# Shaping a minibinder against a DUF2239 domain-containing protein

Our target is a DUF2239 domain-containing protein: MTGHCTAFHDNTRIAQGTRSELVAALRGREDGLLVFEDATGKIVDLDWRGEPEATAPAPPPRKRGRPKLGVVPREVTLLPRHWEWLNRQPGGASRALRRLVDDARKADGGRSARRAAQERTYRFLSAIAGDFPHFEEATRRLFADDPDGFASTIAGWPVDVQQYAKTLLQPPEGDEP

We start from this 63-residue minibinder: MTEEEVIERFEEIEREVAAEGRDLNLNDFIDAFFPFRDNFELLERYRRLFVEFLRERRRRRRQ

Folding the sequences together gives this model.
Amino acid sequence: MTGHCTAFHDNTRIAQGTRSELVAALRGREDGLLVFEDATGKIVDLDWRGEPEATAPAPPPRKRGRPKLGVVPREVTLLPRHWEWLNRQPGGASRALRRLVDDARKADGGRSARRAAQERTYRFLSAIAGDFPHFEEATRRLFADDPDGFASTIAGWPVDVQQYAKTLLQPPEGDEP
Amino acid sequence: MTEEEVIERFEEIEREVAAEGRDLNLNDFIDAFFPFRDNFELLERYRRLFVEFLRERRRRRRQ
């Protein structure tokens, strides 16, 4: 998911993959392409002239480890008073931090995810569908958080544009209970 | 915002992007103007102004 892009030509999805994969697959065919980053809906400028390089940071090397709580260690810098409080919490600082983050996510009520989905969908539509019939109404429905109305409004658009827009509007596969 | 204020904002963004060594694009508009999404007609008006702004800048580069 992260770092993957989708390439369009004439409103048709023609390829999907990392930037390097798309450069390899589409070199010589770059005229008329629109390439989007799947995670953000942003237009991507591929470097057709050089050797394919990982331009996005590679994911950090994963340490092979025993399956455990599903946690990933990271270094974090906090103020001394933050560490003092965290270290006194039941279960220690790491458990306390996980609880606080989970609580903050619950309090957000999914609003950040909805905003992100609306934003990435709007980025894509603005780049490819700005002159399509009903674009303004589609945008209105999108920002009103009306996915059924949005889907109805865009029903006459090219199929691959509709499909990708609906995919972008879905929350990422993050099934936190 | 007035149209004049909006164009001044576009020019400010253009300078920031140029300092990063890249060309202005629609991502830059959305980064700056997405907070106006509650007024979608205004957002669309600004998007059309931005598209014309980009077109003008690209035309100048060809000259």

Let's look at the site. It is mostly helical, and the target's aromatic Y122, F135 and F143 lie among its charged E119, R123, E136 and R140. A target loop adds K42 and I43.

The binder meets this surface mainly with its second helix, which carries N27, I30, D31 and F34, and its third, which carries F40, L43, E44, R47 and R48. We compare each variant with the best design so far, which we call the reference. Every structure and every effect on binding here is computed rather than measured.

## 1. F40L

F40L is predicted to make the binder bind better. In the third helix, phenylalanine rests against the target's R140, whereas leucine also reaches T139 and F143. The smaller, branched side chain may fit this patch more easily. Elsewhere, the binder's R47 gains a hydrogen bond to the backbone of the target's G130. We keep F40L in our new reference.

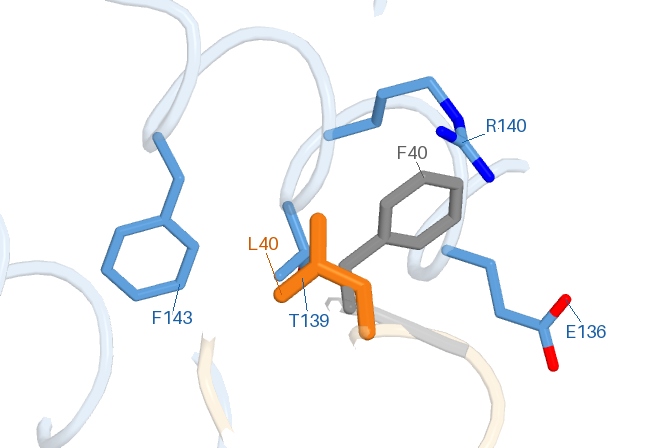
F40L, with the old side chain in gray, the new one in orange, and target residues E136, T139, R140 and F143 in blue. Here and below, any dashes link polar atoms that lie close in one sampled model; the description keeps to bonds found in a majority of the models.

## 2. L26V, E41Q and R47V

With L26V, E41Q and R47V, interaction with the target is expected to be strongly disfavoured. No reliable bound structure emerges, so we reason from the reference. There, L26 touches the target's A127, E41 has no steady partner, and R47 lies against the target's S126, G130 and F135. Valine cannot supply arginine's reach or its side-chain hydrogen bond. That is a plausible cost, though we cannot separate the three changes.

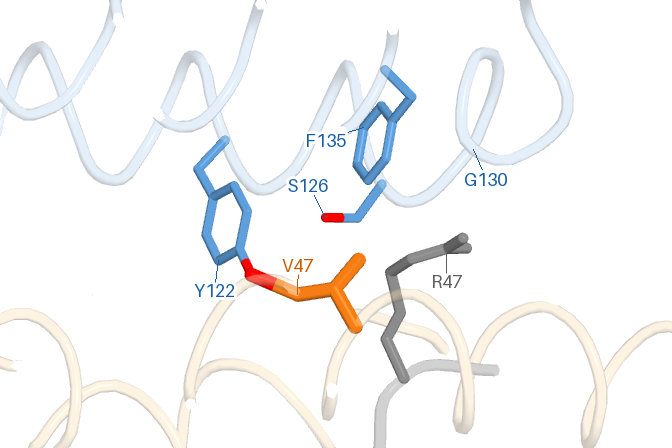
R47V beside target residues Y122, S126, G130 and F135.

## 3. I30T, L40F and R47H

Predicted affinity after I30T, L40F and R47H turns out lower. Threonine keeps isoleucine's contacts with the target's Y122 and R123 and adds a hydrogen bond to R123. Restoring phenylalanine, however, gives up the target's F143. Histidine loses the target's G130 and bonds to the backbone of S126 instead. Undoing the helpful F40L probably contributes, and the reference stands.

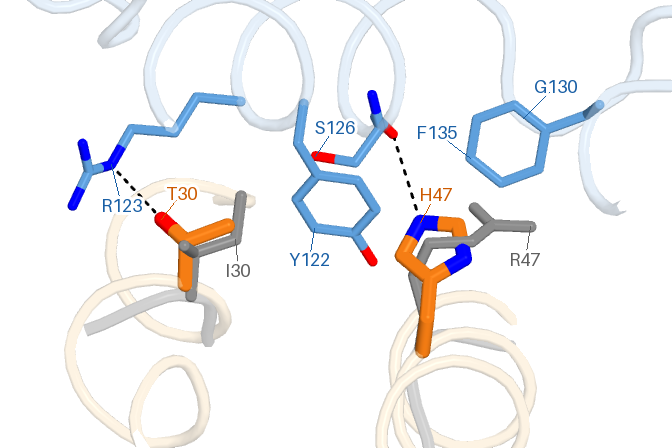
R47H and I30T with target residues Y122, R123, S126, G130 and F135.

## 4. N25E, I30V and L43F

Relative to the reference, N25E, I30V and L43F greatly weaken the modelled association, and the binder's placement becomes uncertain. In the reference, the loop residue N25 grazes the target's I43 and D45, while the binder's I30 and L43 both meet the target's Y122. Glutamate might repel D45, or the resized hydrophobic side chains might fit poorly around Y122.

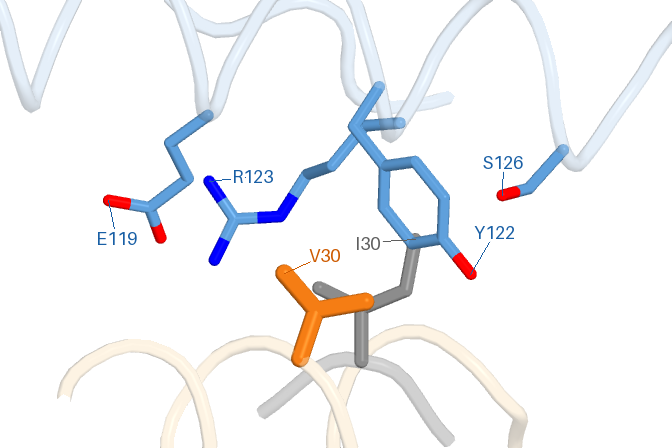
I30V near target residues E119, Y122, R123 and S126.

## 5. N27W and I30M

If we introduce N27W and I30M, binding is predicted to weaken sharply. The binder's N27 sits against the target's K42 and I43, hydrogen bonding to the I43 backbone, and the binder's I30 lies one helical turn away. Tryptophan may be too bulky beside that loop, but without a dependable structure we cannot clear methionine either.

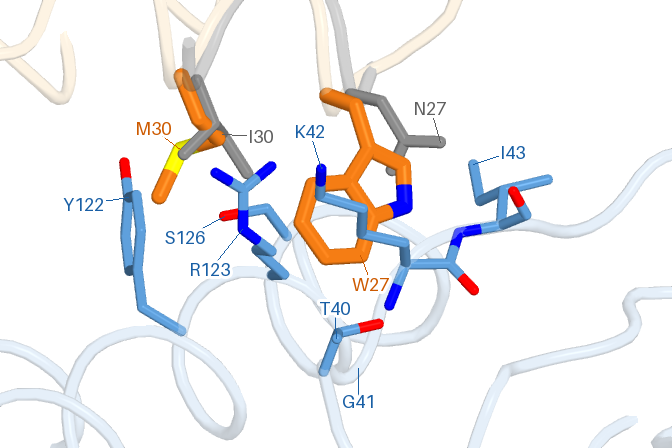
N27W and I30M laid onto the reference's pose, with target residues including K42, I43, Y122 and R123.

## 6. D38G and L43P

D38G and L43P make the binder bind far worse in the prediction, with no convincing bound arrangement. D38, in a loop, has no lasting target contact, while L43 leans on the target's Y122. Proline lacks the backbone hydrogen a helix needs, so it may disrupt the third helix, and glycine could loosen the preceding loop.

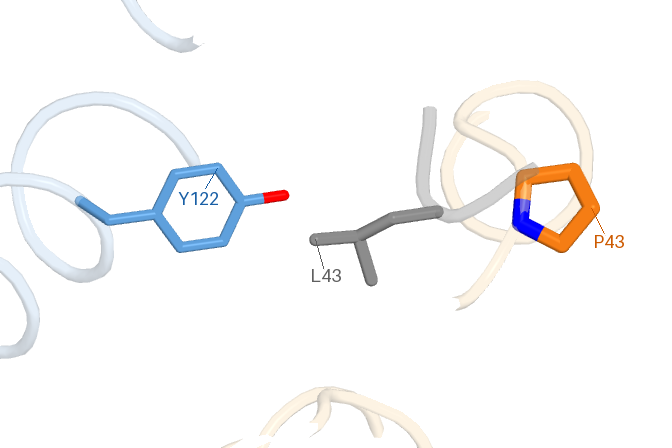
L43P next to the target's Y122.

## 7. N27D and E44F

With N27D and E44F, the interaction is expected to be strongly favoured. Aspartate keeps asparagine's contacts with the target's K42 and I43, including the backbone hydrogen bond, and adds a salt bridge to R123. At binder position 44, glutamate sits close to the target's likewise negative E136. Phenylalanine removes that pairing and lies across E136, T139 and R140.

The neighbours adjust too. The binder's E41 forms a salt bridge with the target's R140, and the binder's R47 shifts its hydrogen bonding from the target's G130 to S126. Better charge matching plausibly helps at both changed positions, though we cannot divide the credit. Both changes join the reference.

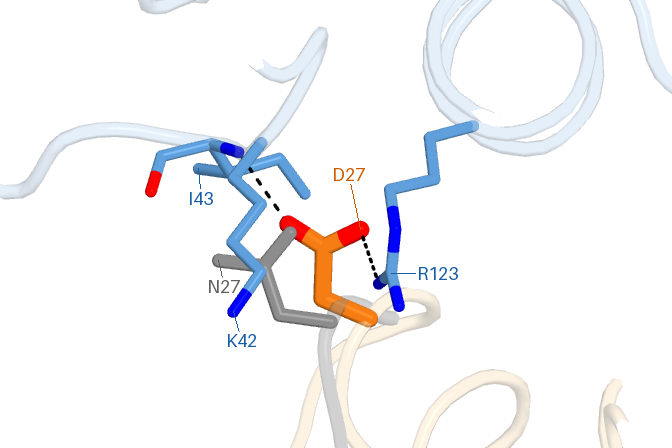
N27D with target residues K42, I43 and R123.

## 8. F44Q and R47V

Computed affinity following F44Q and R47V comes out far lower. The new contacts are too uncertain to read, but we remove both the ring lying over the target's T139 and the arginine bonding to its S126. Both variants containing R47V fare very poorly, which casts suspicion on that change without isolating it.

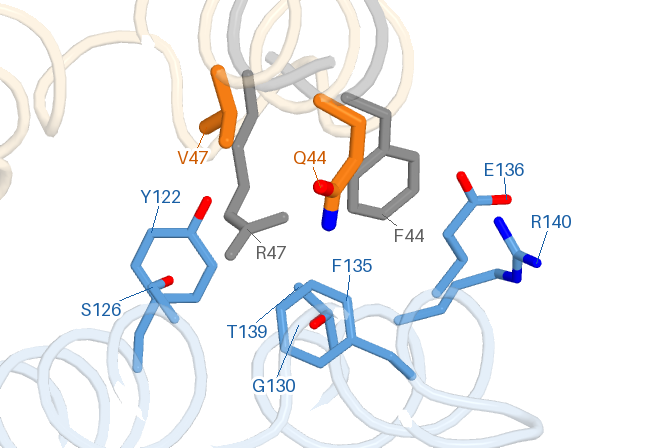
F44Q and R47V among target residues including S126, F135, E136, T139 and R140.

## 9. L43V and F44Y

Compared with the reference, L43V and F44Y greatly weaken the predicted association. Both look conservative, yet the binder can no longer be placed with confidence. Valine is shorter than leucine and less suited to a helix, so it may lose the target's Y122. Tyrosine adds a hydroxyl that may be awkward to accommodate. Either could be responsible.

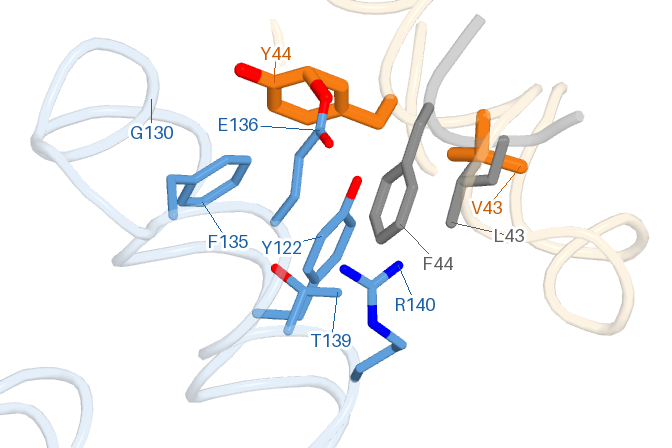
F44Y and L43V with target residues including Y122, F135, E136, T139 and R140.

## 10. D27E

If D27E goes into the binder, binding is expected to weaken. Glutamate still touches the target's K42 and bonds to the backbone of I43, but it loses the packing against I43 and the salt bridge to R123. The charge is the same and the side chain is one carbon longer, so we can infer that geometry matters here. We keep aspartate.

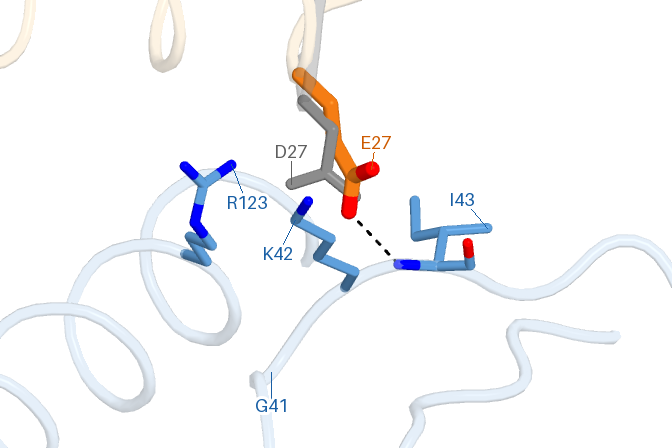
D27E beside target residues G41, K42, I43 and R123.

## 11. N25I

N25I is predicted to make the binder bind worse. In the current reference, this loop asparagine rests against the target's I43. Isoleucine only brushes it, although the binder's L26 gains contact with the target's S126. A hydrophobic neighbour does not guarantee a fit, and asparagine may better support the loop's shape.

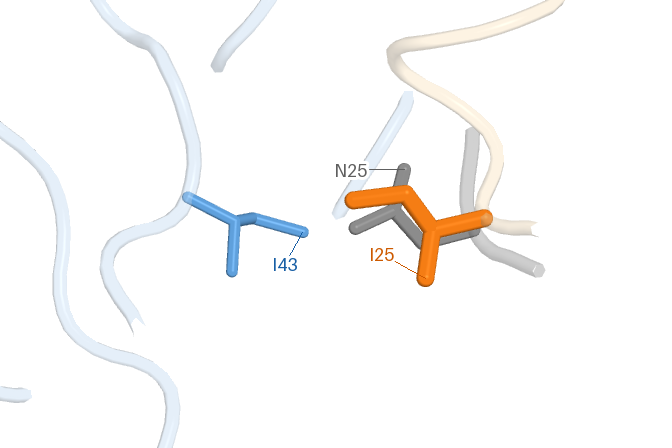
N25I next to the target's I43.

## 12. L26N and D27G

Under L26N and D27G, the modelled interaction is strongly disfavoured. Binder position 26 only skims the target before and after. Glycine at 27, though, loses the salt bridge to the target's R123, the hydrogen bond to I43 and the contact with K42. Those losses are the likelier cause, and glycine may also destabilize the second helix.

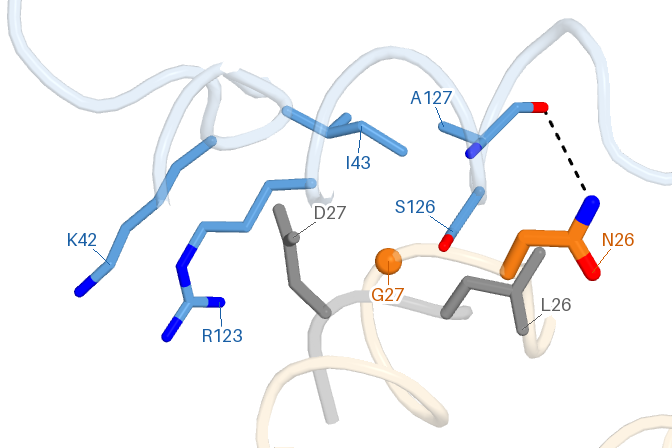
D27G and L26N with target residues K42, I43, R123, S126 and A127.

## 13. D23P, I30T and R37I

Predicted affinity following D23P, I30T and R37I turns out higher. Proline replaces a loop aspartate with no steady contact and lightly touches the target's D45. Threonine preserves the packing against the target's Y122 and R123. In the next binder loop, R37I removes a positive charge near the target's R115, and isoleucine finds no regular partner. The binder's D31 also gains a salt bridge to the target's K42.

Reduced repulsion is one plausible explanation. Notice that I30T also appears in the poorer variant 3, so its own effect remains unknown. We carry all three changes forward.

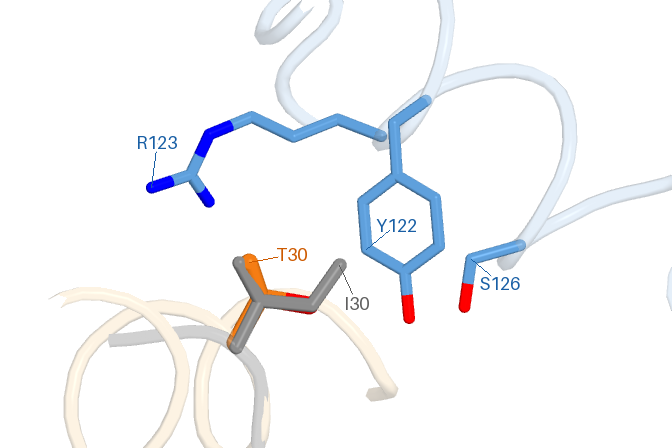
I30T beside target residues Y122, R123 and S126.

## 14. A32N

Against this new reference, A32N weakens the computed association. Neither residue at this second-helix position holds a target contact. Elsewhere, the binder's F34 loses the target's Y122, while the binder's I37 picks up the target's F143. Asparagine favours helices less than alanine does, so the effect may be indirect.

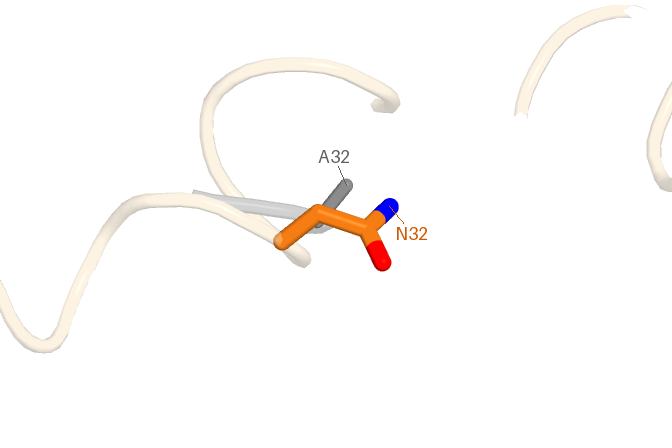
A32N, with no target residue close enough to draw.

## 15. L24I

If we introduce L24I, predicted binding weakens. This loop position makes no consistent target contact with either side chain. Again the binder's F34 leaves the target's Y122, and I37 meets the target's F143. Different branching might reshape the loop, but local contacts do not explain the result.

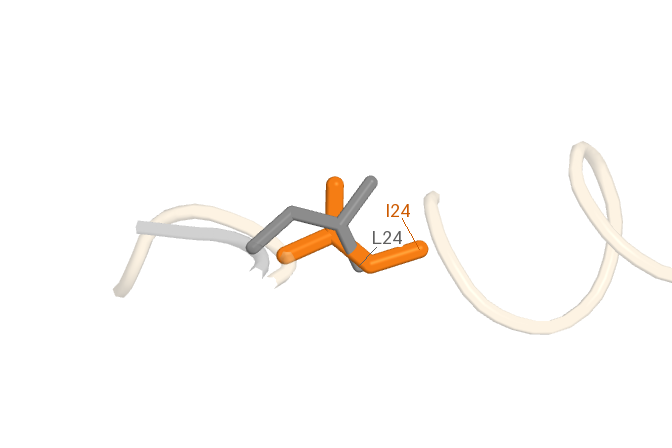
L24I, with no target residue within drawing distance.

## 16. I13L

I13L is expected to make the binder bind worse. Neither side chain engages the target from this first-helix position. The binder's I37 gains the target's F143, but the binder's F34 and L43 both lose the target's Y122. A shift in the binder's internal packing may be reaching the interface.

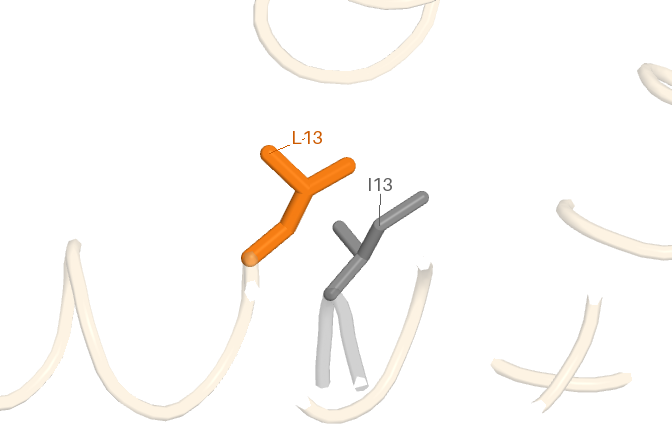
I13L, with no target residue near enough to show.

## The best design and what the target wants

Variant 13 is the best overall. It carries D23P, N27D, I30T, R37I, F40L and E44F, and it is predicted to bind far better than the start, with a confidently modelled interface.

Here is its sequence: MTEEEVIERFEEIEREVAAEGRPLNLDDFTDAFFPFIDNLELLFRYRRLFVEFLRERRRRRRQ

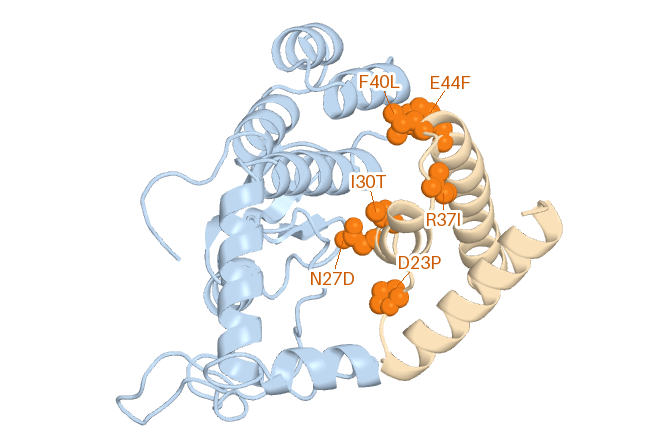
The final complex, with the target in pale blue, the binder in pale orange, and side chains that differ from the start as orange spheres.

So what do the predictions favour? On the binder's second helix, they favour acidic side chains facing the target's K42 and R123, especially a short aspartate at 27, accompanied by D31. The binder's T30, F34 and L43 gather around the target's Y122, and the loop keeps asparagine at 25.

On the third helix, they favour leucine over phenylalanine at 40, against the target's T139, R140 and F143. The best design also has an uncharged ring at 44 and a long hydrogen-bonding arginine at 47, while its E41 and R48 pair with the target's R140 and E136, respectively. The support for positions 30, 43, 44 and 47 comes from combined changes, and D31, F34 and R48 are never varied.

The predictions suggest avoiding like charges across the interface, a longer or absent side chain at 27, and proline within the third helix. They also favour leaving the binder's I13, L24 and A32 alone, since even modest changes there coincide with lost packing against the target's Y122.